The site on this cupin domain-containing protein from Vibrio poses a problem of mixed chemistry. Its strands place aliphatic and aromatic side chains among acidic and basic ones, and the adjoining loops are largely polar. A binder has to cover the nonpolar surface without stranding the polar groups beside it.

Target sequence: MNLFYEADNHPWEYLGNGLKRKVVSLTKDLMAVHLCFDKGAVGAVYDHTVQEQIGYVVKGSFEVEVDGNKQILNAGDAFMAHRHLEKGAKSLEHDSVLLDLVNPH

Starting nanobody sequence: QVQLQESGGGLVQAGGSLRLSCAASGTNFRYYRMGWYRQAPGKERELVAGISVVGSTYYADSVKSRFTISRDNAKNTVYLQMNSLKPEDTAVYYCAAITVSSFGEYYWGQGTQVTVSS

The two are predicted to dock like this:
Amino acid sequence: MNLFYEADNHPWEYLGNGLKRKVVSLTKDLMAVHLCFDKGAVGAVYDHTVQEQIGYVVKGSFEVEVDGNKQILNAGDAFMAHRHLEKGAKSLEHDSVLLDLVNPH
Amino acid sequence: QVQLQESGGGLVQAGGSLRLSCAASGTNFRYYRMGWYRQAPGKERELVAGISVVGSTYYADSVKSRFTISRDNAKNTVYLQMNSLKPEDTAVYYCAAITVSSFGEYYWGQGTQVTVSS
Repeated sequence: MNLFYEADNHPWEYLGNGLKRKVVSLTKDLMAVHLCFDKGAVGAVYDHTVQEQIGYVVKGSFEVEVDGNKQILNAGDAFMAHRHLEKGAKSLEHDSVLLDLVNPH
Repeated sequence: QVQLQESGGGLVQAGGSLRLSCAASGTNFRYYRMGWYRQAPGKERELVAGISVVGSTYYADSVKSRFTISRDNAKNTVYLQMNSLKPEDTAVYYCAAITVSSFGEYYWGQGTQVTVSS
């Protein structure tokens, strides 16, 4: 089990639609992921069964919608979504990055 | 991007068994939640069974105790063992890989037909 994450040792996985990810950590009960967006790229939840999550803005800025409520979030800002809430994010700057904290179950 | 190919479908008598396989190619299979979905004619696609990145499983009530999902990360493969099949299980079965993130992306196979005769 690796106790340290060193970002330069992990290649990006390209997901399509201007999104790419790196898995920061995976344990039995925690998963952390970096999501990087091209400017204007949109991430949206297709399935409403998604577990609770926190998205934290590491770099850049996003227009985030949770349950119909829109807000612009900058580095240091965060959102949370309870299970079954619709959500989406649009990157407003090139290489904007979210840290996603999710339950891996 | 991950690419998925199902196999193992076919025609079977009620009460019989089939084992579906889904081979994944691309990258990072171990970091995807995997699932089997099915779609009967005129119906919406429904989740049948799921398996998380850490091996936790989910089953729809209609298939619980009859179906078993498993994964082999060394072989980049997910399986669905289907026992005690009923005519109601007739559908196209799809393998799905889902990124685990704030904004999960779904990647789908082409589907394999399962037909259960009376």

All structures and binding effects described here are computed, and none is measured. Residues are numbered sequentially along each chain, without an antibody numbering scheme. Each trial makes replacements in the binder and is compared with the incumbent, the best design up to that point.

## Trial 1: positions 28 and 31

Once N to I at position 28 and Y to F at position 31 are in CDR1, predicted affinity is about unchanged. I28 rests against target E13, which N28 only grazes. F31 retains the backbone hydrogen bond to target R21 and the contact with V23 and L26, none of which needs a hydroxyl. Binder Y106 loses target D47. Neither replacement is kept.

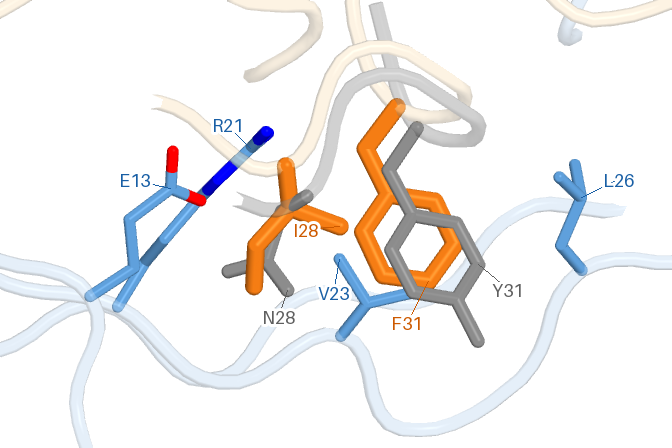
N to I at position 28 and Y to F at position 31 near target E13, R21, V23 and L26, with old side chains gray, new ones orange and target residues blue. In every panel, a dashed line is a polar contact in that particular model; the description keeps to bonds found in a majority of the models.

## Trial 2: position 99

If T to A at position 99 is made in CDR3, the binder is predicted to bind better. Both residues lie against target L15, but with alanine, binder V100 gains a backbone hydrogen bond to target R21, binder E105 bonds to target N17, and binder Q1 reaches target G16. The smaller side chain may let the loop settle closer. This variant becomes the incumbent.

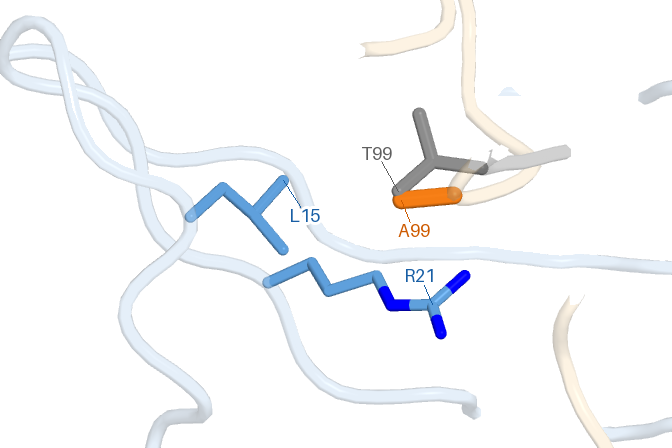
T to A at position 99, with target L15 and R21.

## Trial 3: positions 33 and 106

With R to D at position 33 and Y to S at position 106, binding is expected to decrease sharply. In the incumbent, R33 in CDR1 hydrogen-bonds to the backbone of target H105, and Y106 in CDR3 touches and bonds to target D47. The variant cannot be placed reliably on the target. Aspartate lacks arginine's donors and serine lacks tyrosine's reach, so either could be responsible. Both are discarded.

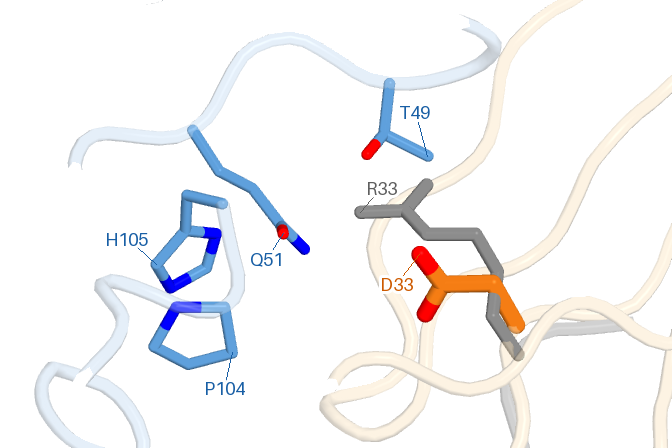
R to D at position 33, with target T49, Q51, P104 and H105.

## Trial 4: positions 30 and 101

Once Y replaces R at position 30 and V replaces S at position 101, predicted affinity stays about the same. Y30 makes fuller contact with target L26, and V101 adds target R21 to the existing contact with L35. Binder R33 gains a salt bridge to target D47, but binder V100 loses its bond to R21. Gains and losses may cancel, and the incumbent stands.

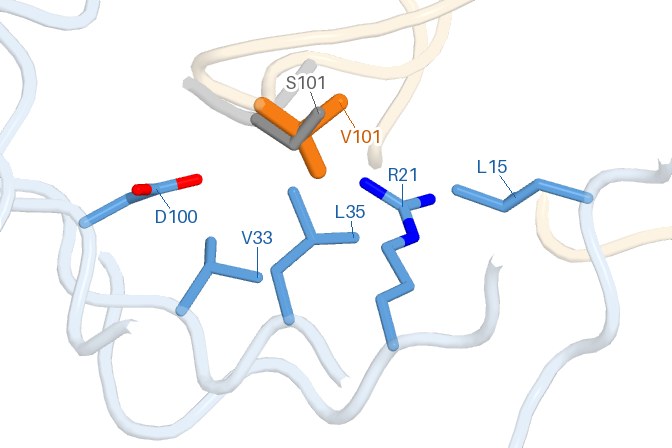
S to V at position 101, with target L15, R21, V33, L35 and D100.

## Trial 5: positions 30 and 105

If R to E at position 30 and E to Q at position 105 are made, modelled binding improves. R30 only brushes target L26, and E30 has no persistent partner. Q105 preserves the hydrogen bond to target N17 and adds contact with L15, where a neutral amide plausibly sits more easily than a carboxylate. Their contributions cannot be separated, and both are carried forward.

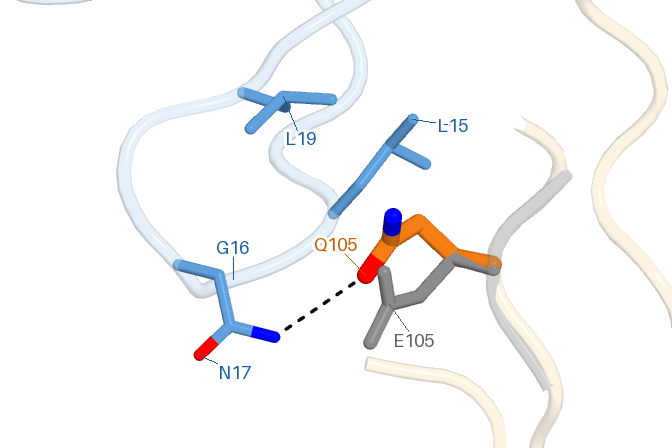
E to Q at position 105, with target L15, G16, N17 and L19.

## Trial 6: positions 52 and 104

For the variant with S to N at position 52 and G to R at position 104, binding is expected to fall far below the incumbent's. S52 in CDR2 bonds to the backbone of target P104 and lies against H105, whereas N52 scarcely reaches either. Binder V54 and S56 also lose H105. R104 gains a hydrogen bond to target Q51, apparently too little to offset the loosened CDR2. Neither is kept.

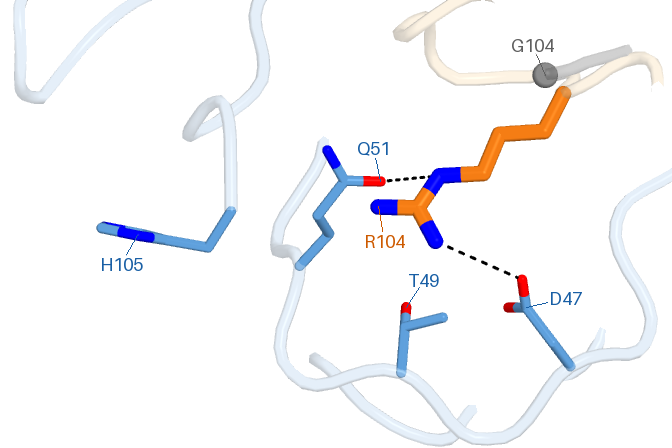
G to R at position 104, with target D47, T49, Q51 and H105.

## Trial 7: positions 56 and 107

Once S to R at position 56 and Y to L at position 107 are in place, predicted affinity is much lower. R56 still bonds to target H105, but binder S52 and V54 lose contacts with that end of the target. L107 cannot reproduce the hydrogen bond from Y107 to the backbone of target L15. Either disturbance could explain the drop, and the pair is rejected.

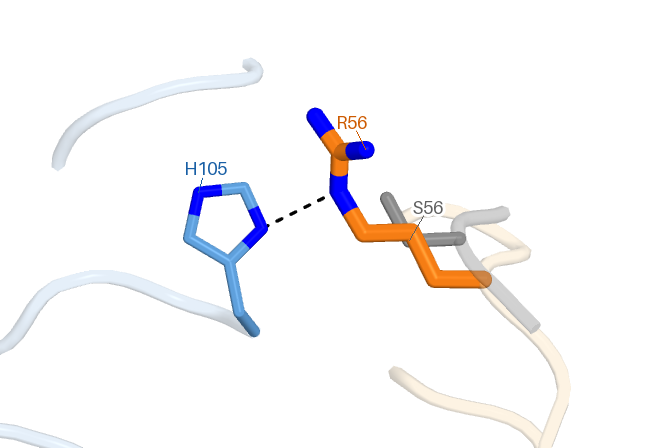
S to R at position 56, with target H105.

## Trial 8: positions 32 and 54

If Y to K at position 32 and V to Y at position 54 are made, the binder is predicted to bind far worse. K32 exchanges tyrosine's hydrogen bond to target E13 for a salt bridge, but brings positive charge near target R21. Y54 leaves target P104 and H105 for L26, T27 and K28, and binder Y31 loses its bond to R21. Repulsion and the shifted CDR2 contacts may both contribute. The incumbent is retained.

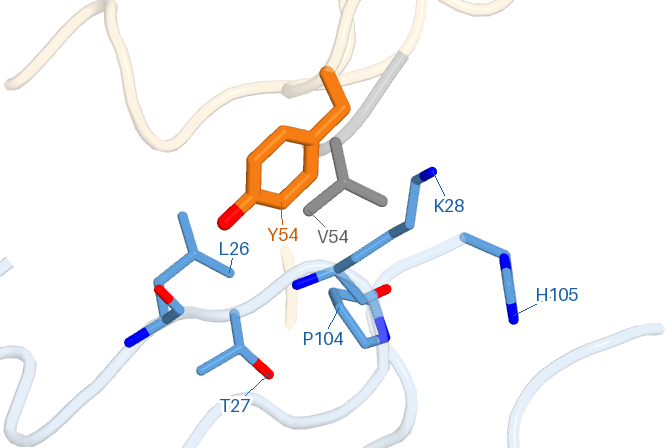
V to Y at position 54, with target L26, T27, K28, P104 and H105.

## Trial 9: position 28

With N to Y at position 28, binding is expected to stay roughly level. In the incumbent, N28 both touches and hydrogen-bonds to target E13, while Y28 only touches it. That bond therefore seems to add little, perhaps because it competes with water. N28 stays.

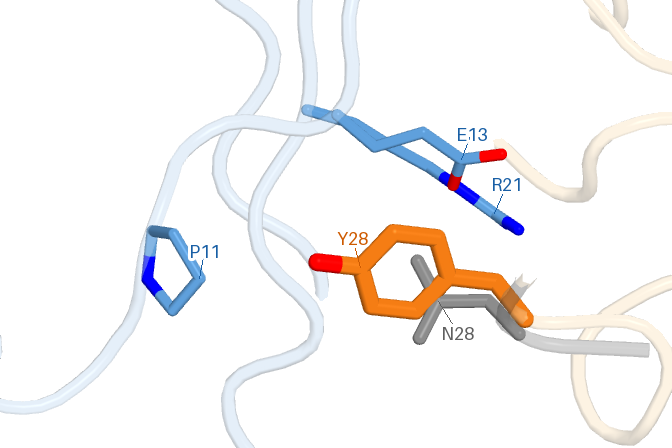
N to Y at position 28, with target P11, E13 and R21.

## Trial 10: position 32

Once Y to D at position 32 is in the sequence, predicted affinity is lower. D32 forms a salt bridge with target R21 but gives up the hydrogen bond and ring contact with E13. Further away, binder S102 loses its backbone bond to target K87. Because E13 and R21 are neighbours, either charge here probably meets a like charge as well as a partner. Y32 is retained.

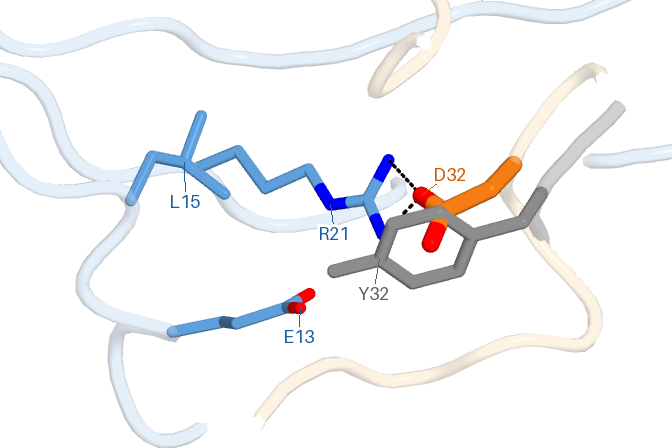
Y to D at position 32, with target E13, L15 and R21.

## Trial 11: positions 28 and 30

If N to D at position 28 and E to R at position 30 are made, modelled binding is worse. D28 loses contact with target E13, consistent with repulsion between carboxylates, although binder T27 picks up a bond to it. Position 30 has no stable contact as either residue, but the return to arginine may still contribute. Neither is adopted.

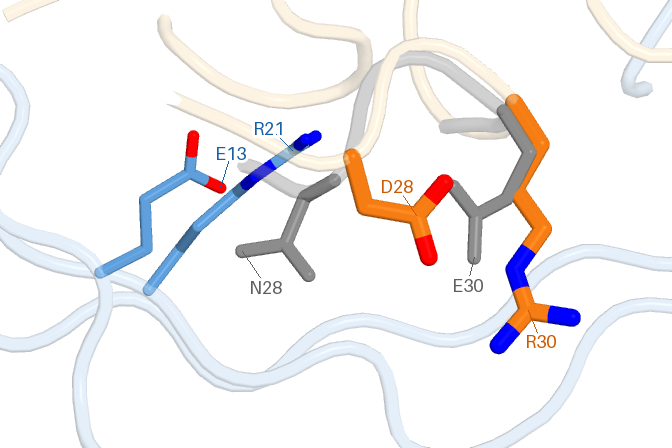
N to D at position 28 and E to R at position 30, with target E13 and R21.

## Trial 12: positions 28 and 32

With N to H at position 28 and Y to Q at position 32, binding is expected to decrease steeply. H28 stays against target E13 and bonds to it through the backbone, but Q32 hardly reaches E13 or R21. Binder S102 again loses its bond to target K87. Losing the tyrosine ring is a plausible cause, though it is not isolated here. The incumbent stands.

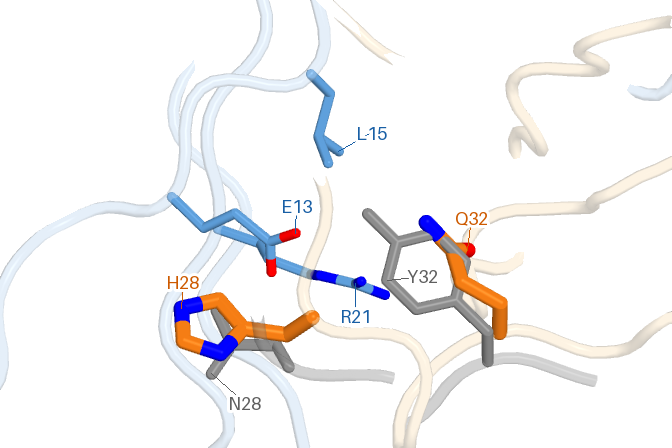
N to H at position 28 and Y to Q at position 32, with target E13, L15 and R21.

## Trial 13: position 101

Once S to K at position 101 is introduced, predicted affinity is far lower. S101 sits against target L35 and makes a backbone hydrogen bond to Q53, whereas the lysine variant yields no dependable model of the complex. A long, charged side chain probably fits poorly in this partly nonpolar space near target R21. The replacement is dropped.

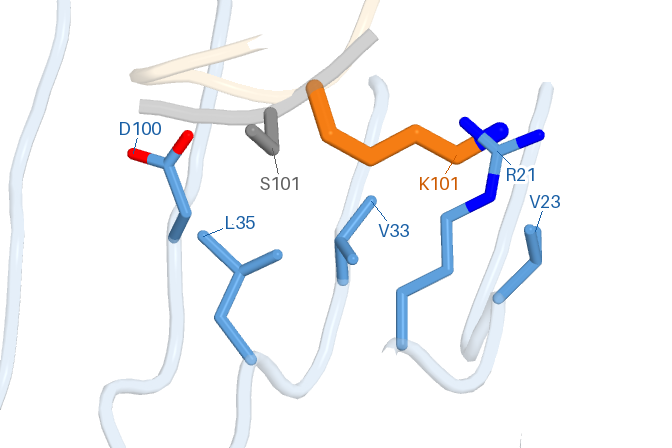
S to K at position 101, with target R21, V23, V33, L35 and D100.

## Trial 14: positions 101 and 104

If S to N at position 101 and G to P at position 104 are made, the binder is predicted to bind better. N101 keeps target L35 but loses the backbone bond to Q53, and the new proline only skims target V45 and V50. The contacts do not explain the gain. Proline may stiffen CDR3 in a suitable shape, but its effect is not isolated. Both replacements enter the incumbent.

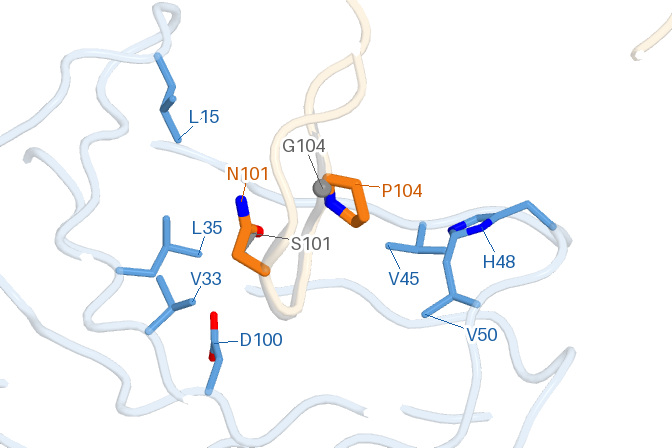
S to N at position 101 and G to P at position 104, with target residues including L35, V45 and V50.

## Trial 15: positions 102 and 104

For S to K at position 102 with P to Q at position 104, binding is expected to decrease greatly. K102 reaches target Q53 and F79 but loses serine's side-chain hydrogen bond to D100 and its backbone bond to K87. Q104 makes only marginal contact with target A44 and Q51. Burying a lysine and freeing the loop could each be costly. Neither is kept.

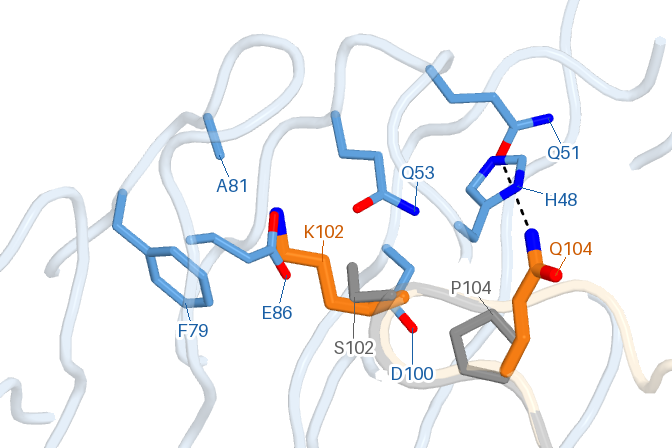
S to K at position 102 and P to Q at position 104, with target residues including Q51, Q53, F79 and D100.

## Trial 16: position 31

Once Y to F at position 31 is made alone, predicted affinity is essentially unchanged. Both residues bond to target R21 through the backbone and lie against V23, L26 and M31. The hydroxyl appears dispensable on this nonpolar patch, but removing it brings no advantage, so Y31 stays.

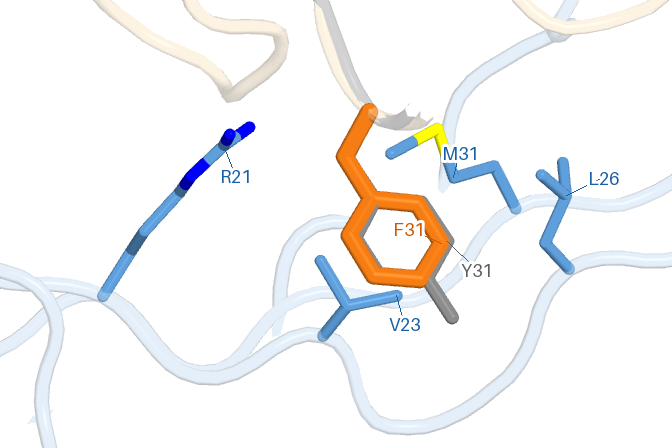
Y to F at position 31, with target R21, V23, L26 and M31.

## Trial 17: positions 31 and 103

If Y to F at position 31 is combined with F to L at position 103, modelled binding is worse. F31 keeps its contacts and is neutral alone, which points to position 103. F103 occupies a pocket lined by target F37, G43, A44, F79, K87, G88, A89 and L98. L103 gains V45 but loses A44, F79 and L98, suggesting that it underfills the pocket. The incumbent is retained.

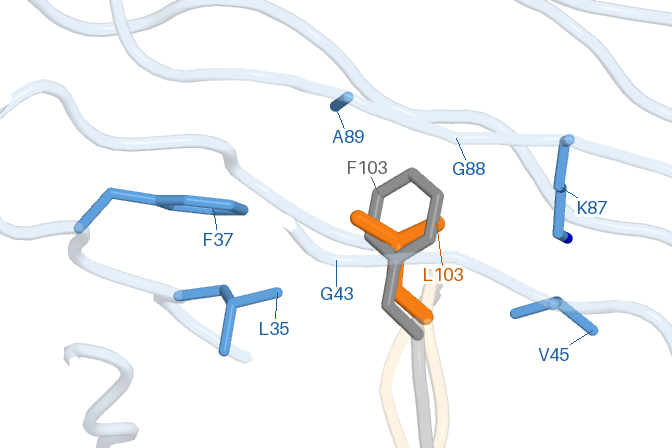
F to L at position 103, with target residues including F37, G43, V45 and A89.

## Trial 18: position 52

With S to L at position 52, binding is expected to fall far below the incumbent's. L52 still touches target H105 but cannot hydrogen-bond to the backbone of P104. Binder V53, V54 and S56 also lose contacts. Together with the asparagine variant, this suggests that the position needs both small size and a donor. S52 stays.

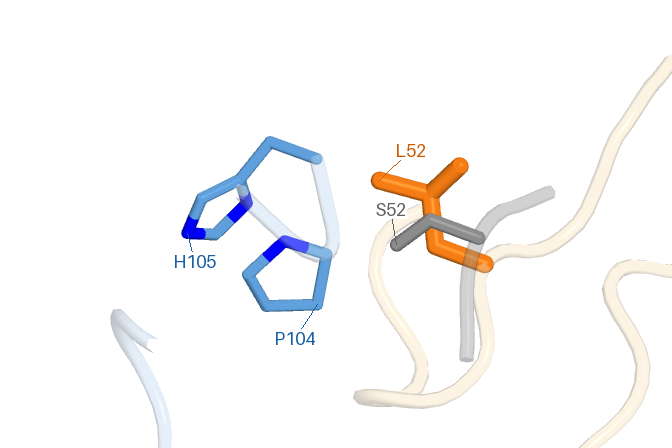
S to L at position 52, with target P104 and H105.

## Trial 19: position 101

Once N to R at position 101 is in the sequence, predicted affinity is lower. R101 leaves target L35 for Q51 and the backbone of H105, while binder V100 loses target R21 and M31. Like lysine, arginine seems unsuited to the original space, and the loop appears to shift to accommodate it. N101 is retained.

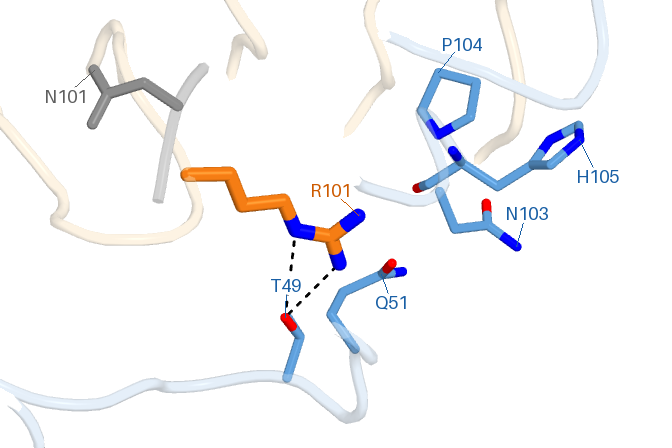
N to R at position 101, with the old binder laid onto the new pose near target T49, Q51, N103, P104 and H105.

## The resulting design

The best design is the incumbent from trial 14. It carries R to E at position 30, T to A at position 99, S to N at position 101, G to P at position 104 and E to Q at position 105. It is predicted to bind far better than the starting nanobody, and its interface is modelled with confidence.

Final sequence: QVQLQESGGGLVQAGGSLRLSCAASGTNFEYYRMGWYRQAPGKERELVAGISVVGSTYYADSVKSRFTISRDNAKNTVYLQMNSLKPEDTAVYYCAAIAVNSFPQYYWGQGTQVTVSS

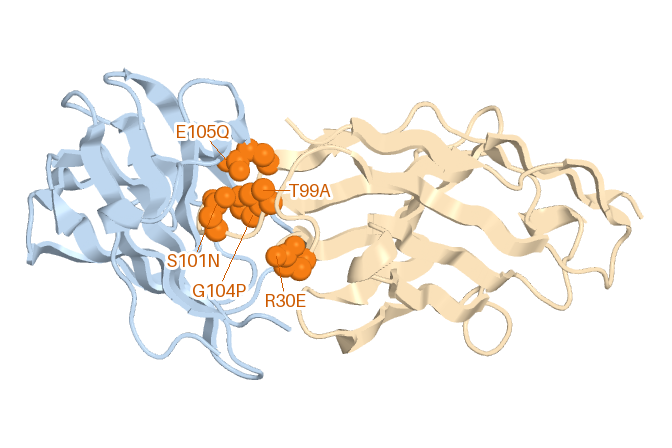
The whole final complex, with the target pale blue, the binder pale orange and side chains that differ from the start as orange spheres.

## What the target favors

In CDR3, the predictions favor an aromatic ring at position 103 for the pocket around target F37, F79 and L98, and a compact, neutral residue at 101 against target L35. Alanine is preferred to threonine at 99, beside target L15. Serine at 102, bonded to target D100, proline at 104 and glutamine at 105 belong to the favored loop, although none is tested alone.

In CDR1, the predictions favor tyrosine at 32 beside target E13 and R21, and either tyrosine or phenylalanine at 31 against target V23, L26 and M31. Position 28 is comparatively tolerant. In CDR2, they favor a small hydroxyl at 52 for the backbone of target P104. Binder R33, V54, S56, Y106 and Y107 are reasonable to retain, though the evidence comes only from paired replacements.

The predictions argue against long positive side chains at binder position 101, charge at 32, bulk at 52 and a smaller residue at 103. A new salt bridge or hydrogen bond is not expected to help when it displaces the contacts around it.